Single-residue changes in a minibinder designed against a bacterial endonuclease

The target was a DNA/RNA non-specific endonuclease from Bacilli, possibly one domain of the full protein.

Target sequence: LMPNSPREALHVDPTGWHNKRIPRGWLYNRCHLIGYQLTGQNNNLKNLMTGTRQLNDPDMLRYEDQVADYIKESRNNYVRYRVTPIFRGNELLARGVEMEGQSTNGNTIHFNVYIFNGQDGV

Starting binder sequence: MKYNFSKLEKDPKFEKEFDKLAKKYLKKEFPDDDTILEPRLDKENDRFVAIAIFRKHPVSGQYVLTEIFFFDKEENEKFDKFLKEYKKKQ

Predicted structure:
């Protein structure tokens, strides 16, 4: 996998960063477009978006984990993994993310999903 | 430990040659005309591991990491050969 960098605290503001306190904590989190376990990058604005707690975990994480587990199984496992934030018009807060994964040596990883940047009960 | 983005990655000549090689390989799978490619190297073994792909954010205009592509030994051998030959010229 990617290099083992120490994880730094997240402190940079991605686009549309206007947080709100809700009963379960903060509504928005700094969400990695491609997760820390795959990149070793934590405070890179190029790899962050503003997303809800629910978007970050579990909605995106379940797909990220599929990719990570697959490449950990064997050095011969290949995957193309893409995360694309989707914006309406000139809005700075993404409406959701498109997540695509495709193993290139078979079809073990095969997903193309859109995940709404929302939070249940809000 | 991070993989070492060595001075080779910041060398304009290396970047141009690597970009041409990687885009030729990746064009059929994921065509994109406005991307930045960064090699990921295994520093311990001085070997090529993966390509990180950055695309321009539609709102901010900044390049963001949207893909990482891991290669097998056969594909890495092509890029490892390129790296070794390039280093010998330095």
């Amino acid at each position: 996998l990617m290099p083992n960098s120490p994880r730094e605290a997240l402190h940079v503001d991605p686009t549309g960063w206007h947080n709100k306190r809700i009963p379960r904590g903060w509504l928005y989190n700094r969400c990695h477009l491609i997760g820390y376990q795959l990149t070793g990058q934590n405070n890179n604005l190029k790899n962050l978006m503003t997303g809800t707690r629910q978007l970050n975990d579990p909605d995106m994480l379940r797909y990220e984990d599929q990719v990570a587990d697959y490449i950990k199984e064997s050095r011969n496992n290949y995957v193309r993994y893409r995360v694309t934030p989707i914006f309406r018009g000139n809005e700075l807060l993404a409406r959701g993310v498109e997540m695509e994964g495709q193993s290139t040596n078979g079809n073990t990883i095969h997903f193309n999903v859109y995940i709404f940047n929302g939070q249940d009960g809000v | 430990m991070k993989y070492n983005f060595s001075k080779l990655e910041k060398d304009p000549k290396f970047e141009k040659e690597f970009d041409k090689l990687a885009k030729k390989y990746l064009k059929k799978e994921f065509p994109d005309d406005d991307t930045i490619l960064e090699p990921r190297l295994d520093k311990e073994n001085d070997r090529f591991v993966a390509i990180a792909i950055f695309r321009k954010h539609p709102v901010s205009g900044q390049y963001v990491l949207t893909e990482i592509f891991f290669f097998d030994k056969e594909e890495n051998e092509k890029f490892d050969k390129f790296l070794k030959e390039y280093k010998k010229k330095q």

All structures and outcomes reported here were computed, and none was checked by experiment.

1. When L41F was applied to the starting binder, predicted binding stayed about level. The change put an aromatic ring in place of a leucine in the binder's second strand. Neither version could be placed on the target with confidence, so there were no contacts to compare, and the starting design remained the baseline.

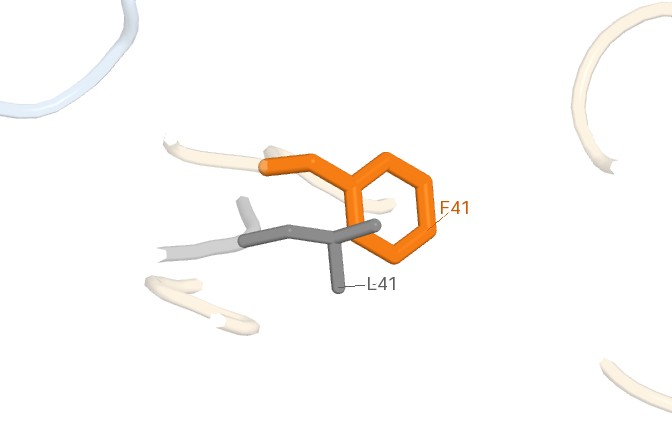
The L41F site, with the old binder laid onto the new pose and no target residue near enough to draw; close-ups show the old side chain in gray, the new one in orange and target residues in blue. Dashes in these pictures mark polar contacts in a single prediction; the text follows the consensus of the predictions, so the two can differ.

2. The candidate carrying F71I was a large predicted improvement on the baseline. With phenylalanine at this loop position, the binder's placement had been uncertain; with isoleucine it settled on the target, and the new side chain grazed the target's Tyr78. So light a contact hardly explained the gain, and the smaller side chain may instead have allowed neighbouring residues to fit. This candidate became the baseline.

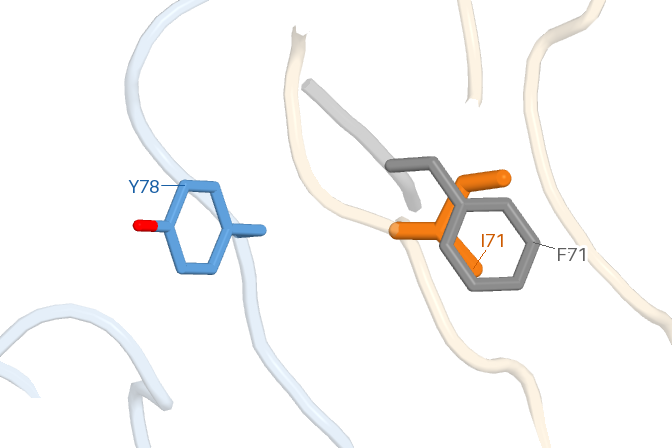
F71I beside the target's Tyr78.

3. With D42N engineered into the binder, the target was predicted to find it a looser partner. Asp42, in the second strand, had brushed the target's Leu1, whereas asparagine made no lasting contact. The two residues are similar in shape, so the lost negative charge may have mattered, although the contacts did not show how. Aspartate was retained.

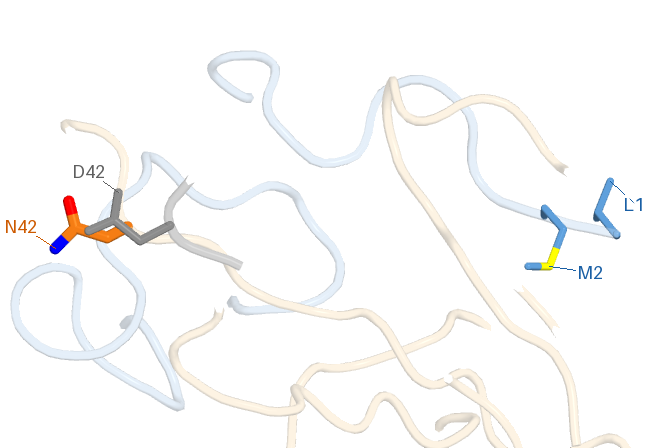
D42N with the target's Leu1 and Met2.

4. Applying V64I raised predicted binding. In the binder's fourth strand, valine had rested against the target's Leu33 and Lys46; isoleucine kept Leu33 and reached Pro85 in place of Lys46. Its extra carbon probably suited this nonpolar patch while preserving the branched shape that strands favor. Elsewhere, the binder's His57 gained a hydrogen bond to the target's Thr15 and its Arg40 met Gln41, while its Glu67 drew away from the target's Arg80. The change joined F71I in the baseline.

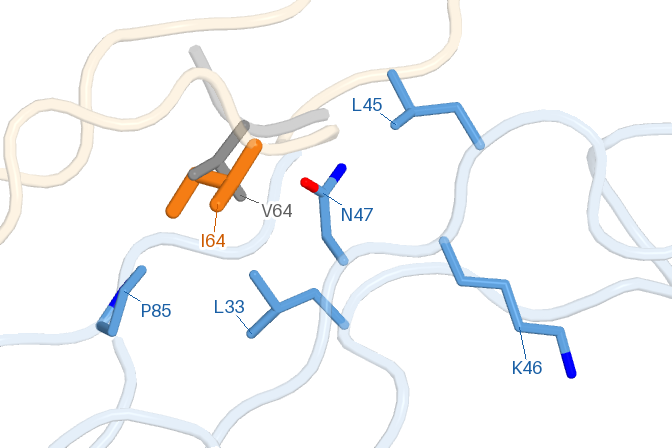
V64I among the target's Leu33, Leu45, Lys46, Asn47 and Pro85.

5. I51V was a large predicted regression from the baseline. Neither side chain at this third-strand position held a contact with the target, yet the pose shifted. The binder's Arg47 left the like charge of the target's Arg75 side chain, settled against the target's Ile71, and formed hydrogen bonds to the backbone of Arg75 and Asn77. These apparent gains did not compensate, perhaps because the binder's isoleucine had supported its own fold. The change was discarded.

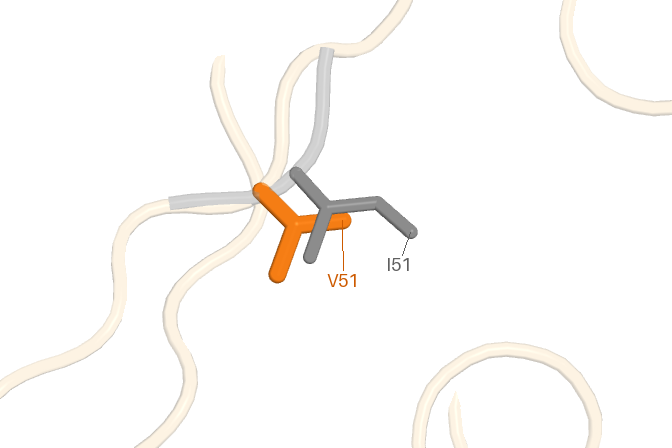
The I51V site, with no target residue close enough to be drawn.

6. Once N45S was introduced, the binder was expected to be a weaker partner for the target. Neither asparagine nor serine in this binder loop engaged the target steadily, and the only new contact was between the binder's Lys73 and the target's Tyr78. The contacts therefore left the decline unexplained, and the baseline stood.

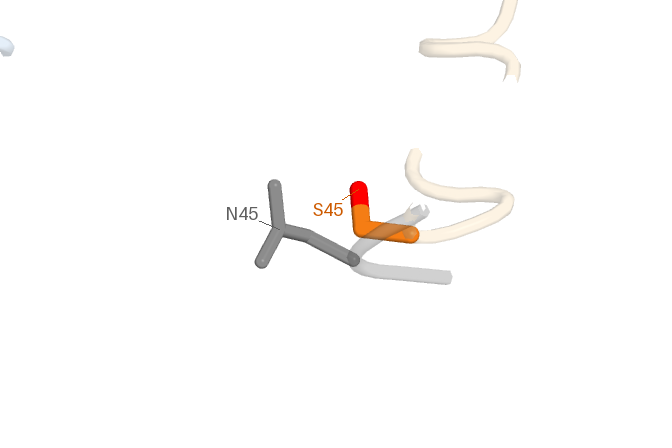
N45S, with the old binder laid onto the new pose and no target residue within drawing range.

7. When F54I was applied, predicted binding fell sharply. Phe54, in the third strand, had shown no persistent target contact in the baseline, but with isoleucine there the binder could no longer be placed reliably. The broad ring may have held this part of the binder in shape in a way that a smaller, branched side chain could not. Phenylalanine stayed.

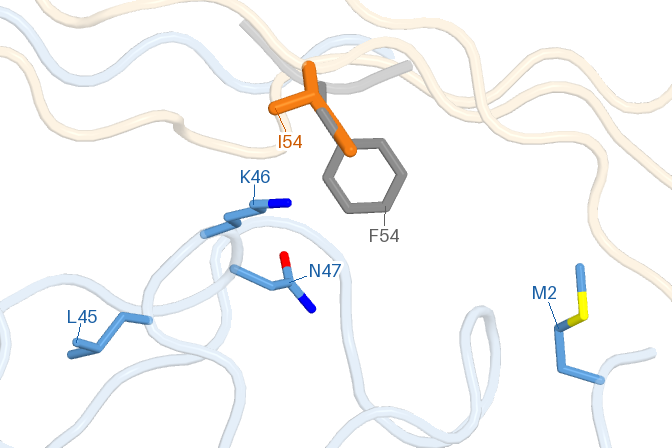
F54I with the target's Met2, Leu45, Lys46 and Asn47.

8. A52L gave a large predicted improvement over the baseline. Alanine in the third strand had not reached the target, while leucine lightly touched its Thr39 and Gln41. The binder's Glu38 gained a hydrogen bond to Gln41, and its Arg40 moved off that residue to lie against Thr39 and bond to the backbone of the target's Leu38. The longer side chain plausibly filled a gap and helped these polar neighbours into position. The baseline now contained F71I, V64I and A52L.

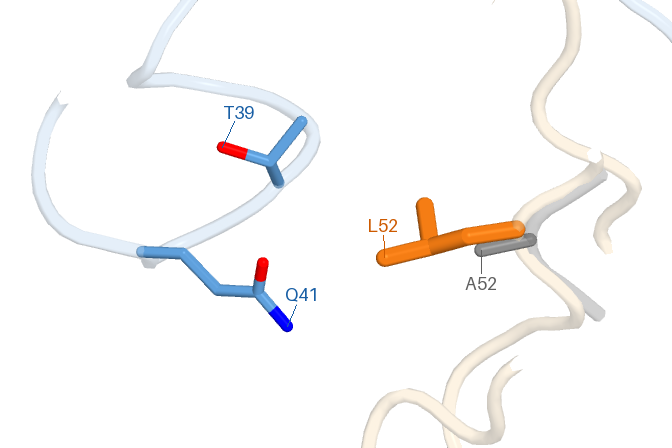
A52L next to the target's Thr39 and Gln41.

9. With E44F built in, the target was predicted to find the binder a much looser partner. Glutamate in this loop had made no regular contact, whereas phenylalanine pressed against the target's Gln37, Leu38 and Gly40. The binder's Asn45, Asp46 and Arg47 also gained contacts, with the target's Lys72, Arg75 and Ser74 respectively, and Arg47 escaped the charge of Arg75. However, the hydrogen bonds from the binder's Glu38 and Arg40 disappeared, suggesting that the new contacts came at the expense of more valuable ones. The change was not adopted.

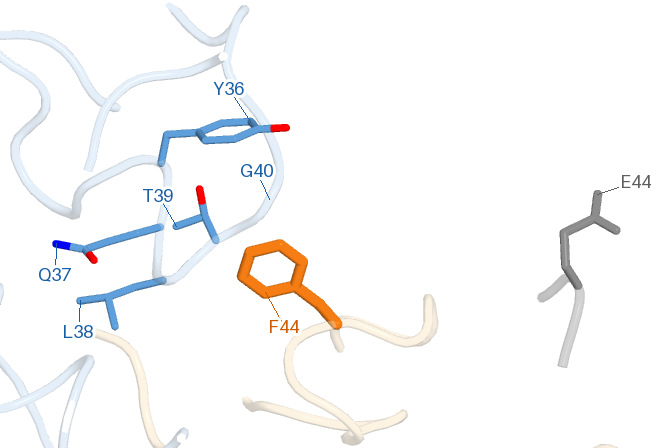
E44F, with the old binder laid onto the new pose, alongside the target's Tyr36, Gln37, Leu38, Thr39 and Gly40.

10. Applied this time to the current baseline, L41F lowered predicted binding. Leucine had stayed clear of the target, and phenylalanine only skimmed its Asn4. The binder's Arg40 and Glu44 picked up the target's Met2 and its Phe70 met Leu1, while its Lys73 lost Tyr78. Contact with the start of the target chain thus appeared to be a poor exchange. A change that had seemed neutral without a settled pose now carried a cost, and leucine was kept.

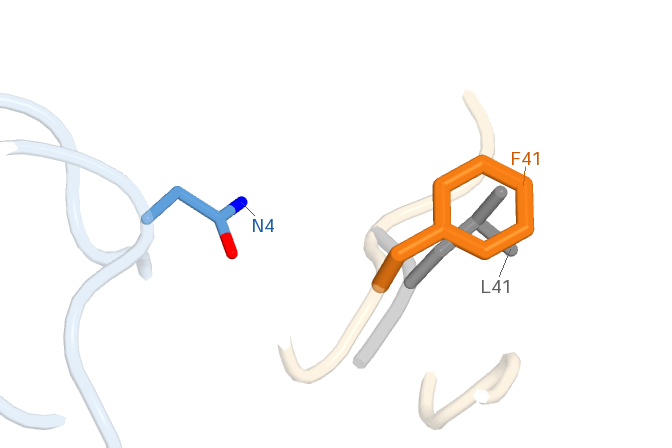
L41F near the target's Asn4.

11. The F69E candidate was predicted to fall far below the baseline. Phe69, in the fourth strand, had lain against the target's Arg80; glutamate made only glancing contact with Val79 and Arg80, although the binder's Glu67 moved against the arginine. Despite its opposite charge, the new residue formed no salt bridge. An aromatic face can stack with arginine, and losing that surface probably accounted for the drop. The baseline was unchanged.

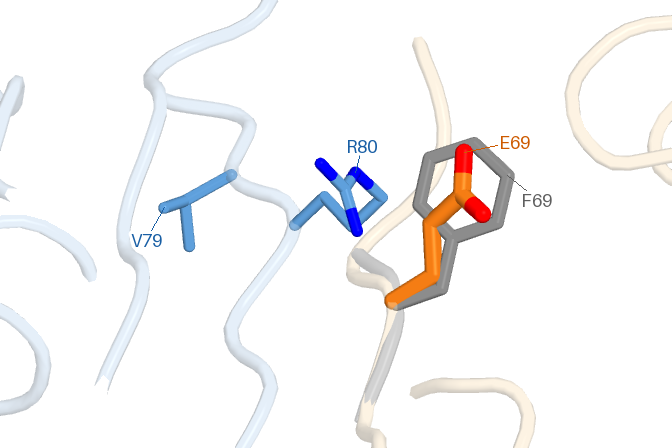
F69E with the target's Val79 and Arg80.

12. Engineering in L65P made the binder a far weaker predicted partner. Leu65, in the fourth strand, had nestled against the target's Ile34 and Asn47 and shared a backbone hydrogen bond with Lys46. Proline touched Lys46 and Asn47 but lost both Ile34 and that bond, consistent with its lack of an amide hydrogen and its poor fit in strands. The binder's Phe54 also lost the target's Lys46, and its Arg40 slipped from Leu38 and Thr39 back to Gln41. The candidate was set aside.

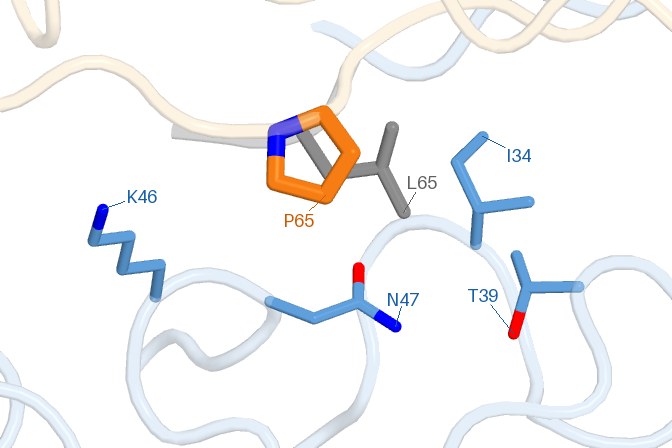
L65P among the target's Ile34, Thr39, Lys46 and Asn47.

13. When L52R was applied, predicted binding was essentially unchanged. Where leucine had lightly touched the target's Thr39 and Gln41, arginine formed a hydrogen bond to the Thr39 backbone and lay along Gln41. Taken with the poorer showing of alanine, this suggested that reach mattered more here than charge or hydrophobicity. With no clear gain, leucine remained in the baseline.

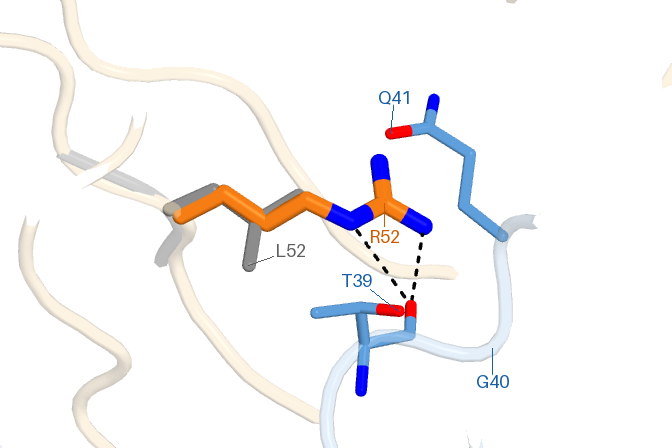
L52R with the target's Thr39, Gly40 and Gln41.

14. R55L produced a large predicted regression. Arg55, in the third strand, had sat near the target's Arg82, and leucine removed that potential repulsion without making a contact of its own. The binder's Tyr63 reached the target's Lys46 and its Thr66 bonded to the Val83 backbone, but its His57 lost Thr15 and its Pro58 lost Phe87. The arginine may have positioned the end of the strand and the following loop, outweighing its unfavorable charge. It was retained.

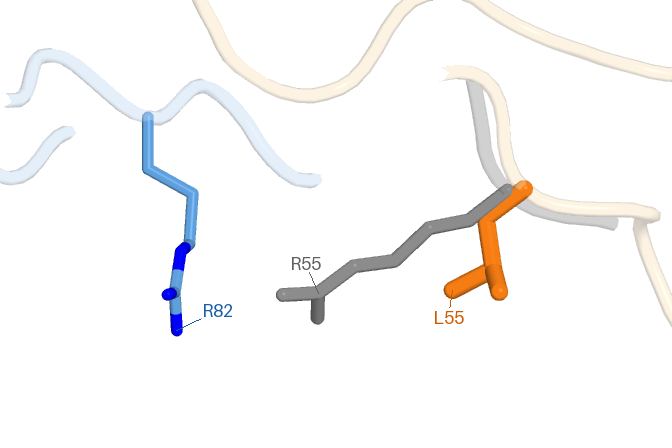
R55L and the target's Arg82.

15. With F30W in the binder, the target was expected to find it a looser partner. Phenylalanine in this loop had just reached the target's Arg80, and tryptophan made fuller contact with it. That added contact did not explain the decline, although the larger ring may have crowded neighbouring residues. The baseline kept Phe30.

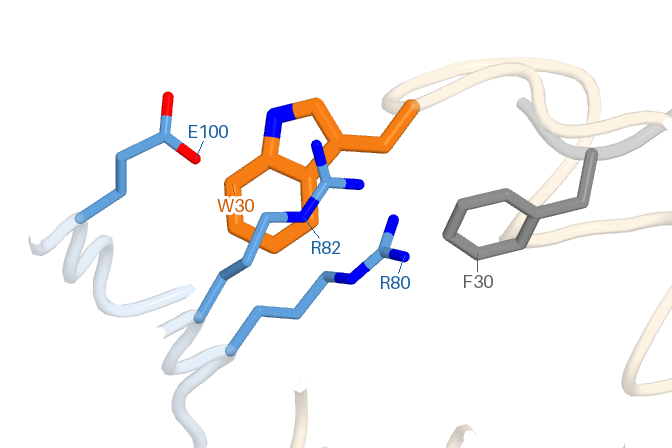
F30W, with the old binder laid onto the new pose, near the target's Arg80, Arg82 and Glu100.

16. Applying L65V reduced predicted binding. Valine preserved the backbone hydrogen bond with the target's Lys46 and the contact with Asn47, but no longer reached Ile34. The penalty was milder than with proline, which had lost the bond as well, suggesting that both the backbone and the length of leucine contributed. Leu65 stayed in place.

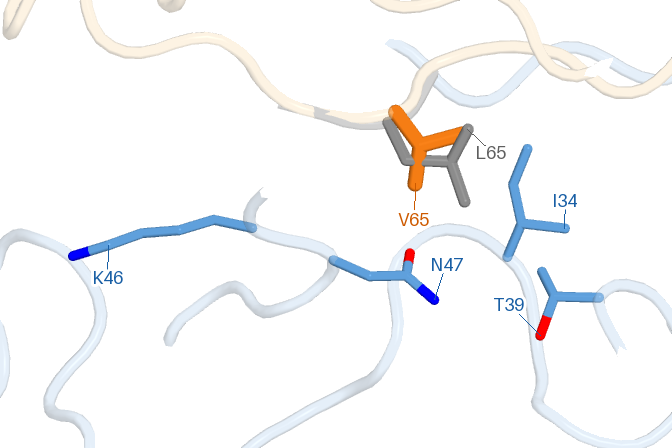
L65V with the target's Ile34, Thr39, Lys46 and Asn47.

17. F69H was a predicted step down from the baseline. Like phenylalanine, histidine lay against the target's Arg80, and the binder's Glu67 closed in on that residue too, but the salt bridge between the binder's Glu29 and Arg80 was lost. Histidine cost less than glutamate had, which suggested that a ring was useful here and that a larger, nonpolar one served better. The change was not kept.

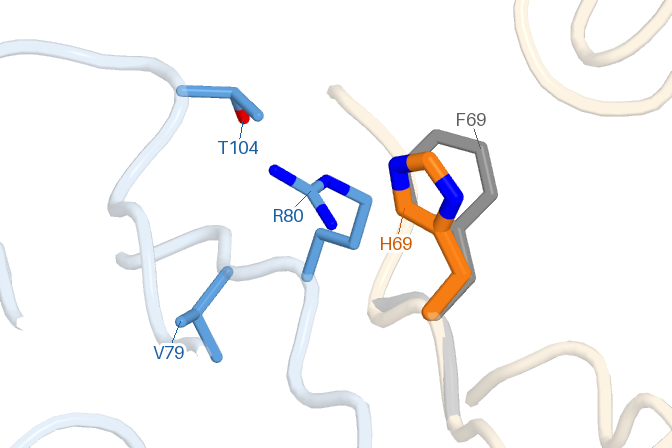
F69H with the target's Val79, Arg80 and Thr104.

The best design overall was the eighth candidate, which combined F71I, V64I and A52L. It was predicted to bind far better than the starting design, and its interface was modelled with confidence.

Final binder sequence: MKYNFSKLEKDPKFEKEFDKLAKKYLKKEFPDDDTILEPRLDKENDRFVAILIFRKHPVSGQYILTEIFFIDKEENEKFDKFLKEYKKKQ

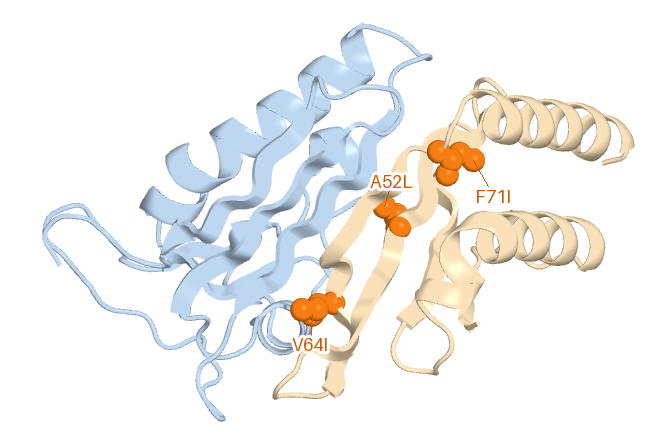
The whole final complex, with the target in pale blue, the binder in pale orange and the side chains that differ from the start as orange spheres.

The predictions favored an interface built on the binder's fourth strand. Its Thr66, Ile68 and Phe70 paired through backbone hydrogen bonds with the target's Val83, Tyr81 and Val79, while its Leu65 bonded to the Lys46 backbone. Nonpolar side chains covered the adjoining target surface: Ile64 lay against Leu33, Lys46 and Pro85, Leu65 against Ile34 and Asn47, Ile68 against Ile34 and Leu38, and Phe70 against the target's Leu38 and Ile71. Sufficient length was preferred at binder positions 64 and 65, and isoleucine over phenylalanine at 71.

Around this core, the target's Arg80 was best met by phenylalanine at binder position 69, with salt bridges from Glu29 and Glu67, the latter also reaching Arg82. The binder's Asp80 paired with the target's Arg75. The target's Leu38, Thr39 and Gln41 took hydrogen bonds from the binder's Arg40 and Glu38, with a long side chain, leucine or arginine, favored at binder position 52. The binder's His57 bonded to the target's Thr15, and its Pro58 and Val59 rested on Phe87.

The predictions disfavored proline or a shorter side chain at binder position 65, polar replacements at 69, and added aromatic bulk at 30, 41 or 44. They also favored leaving the binder's Asp42, Asn45, Ile51, Phe54 and Arg55 alone, since each substitution tried there weakened predicted binding, even where the original residue showed little useful contact with the target.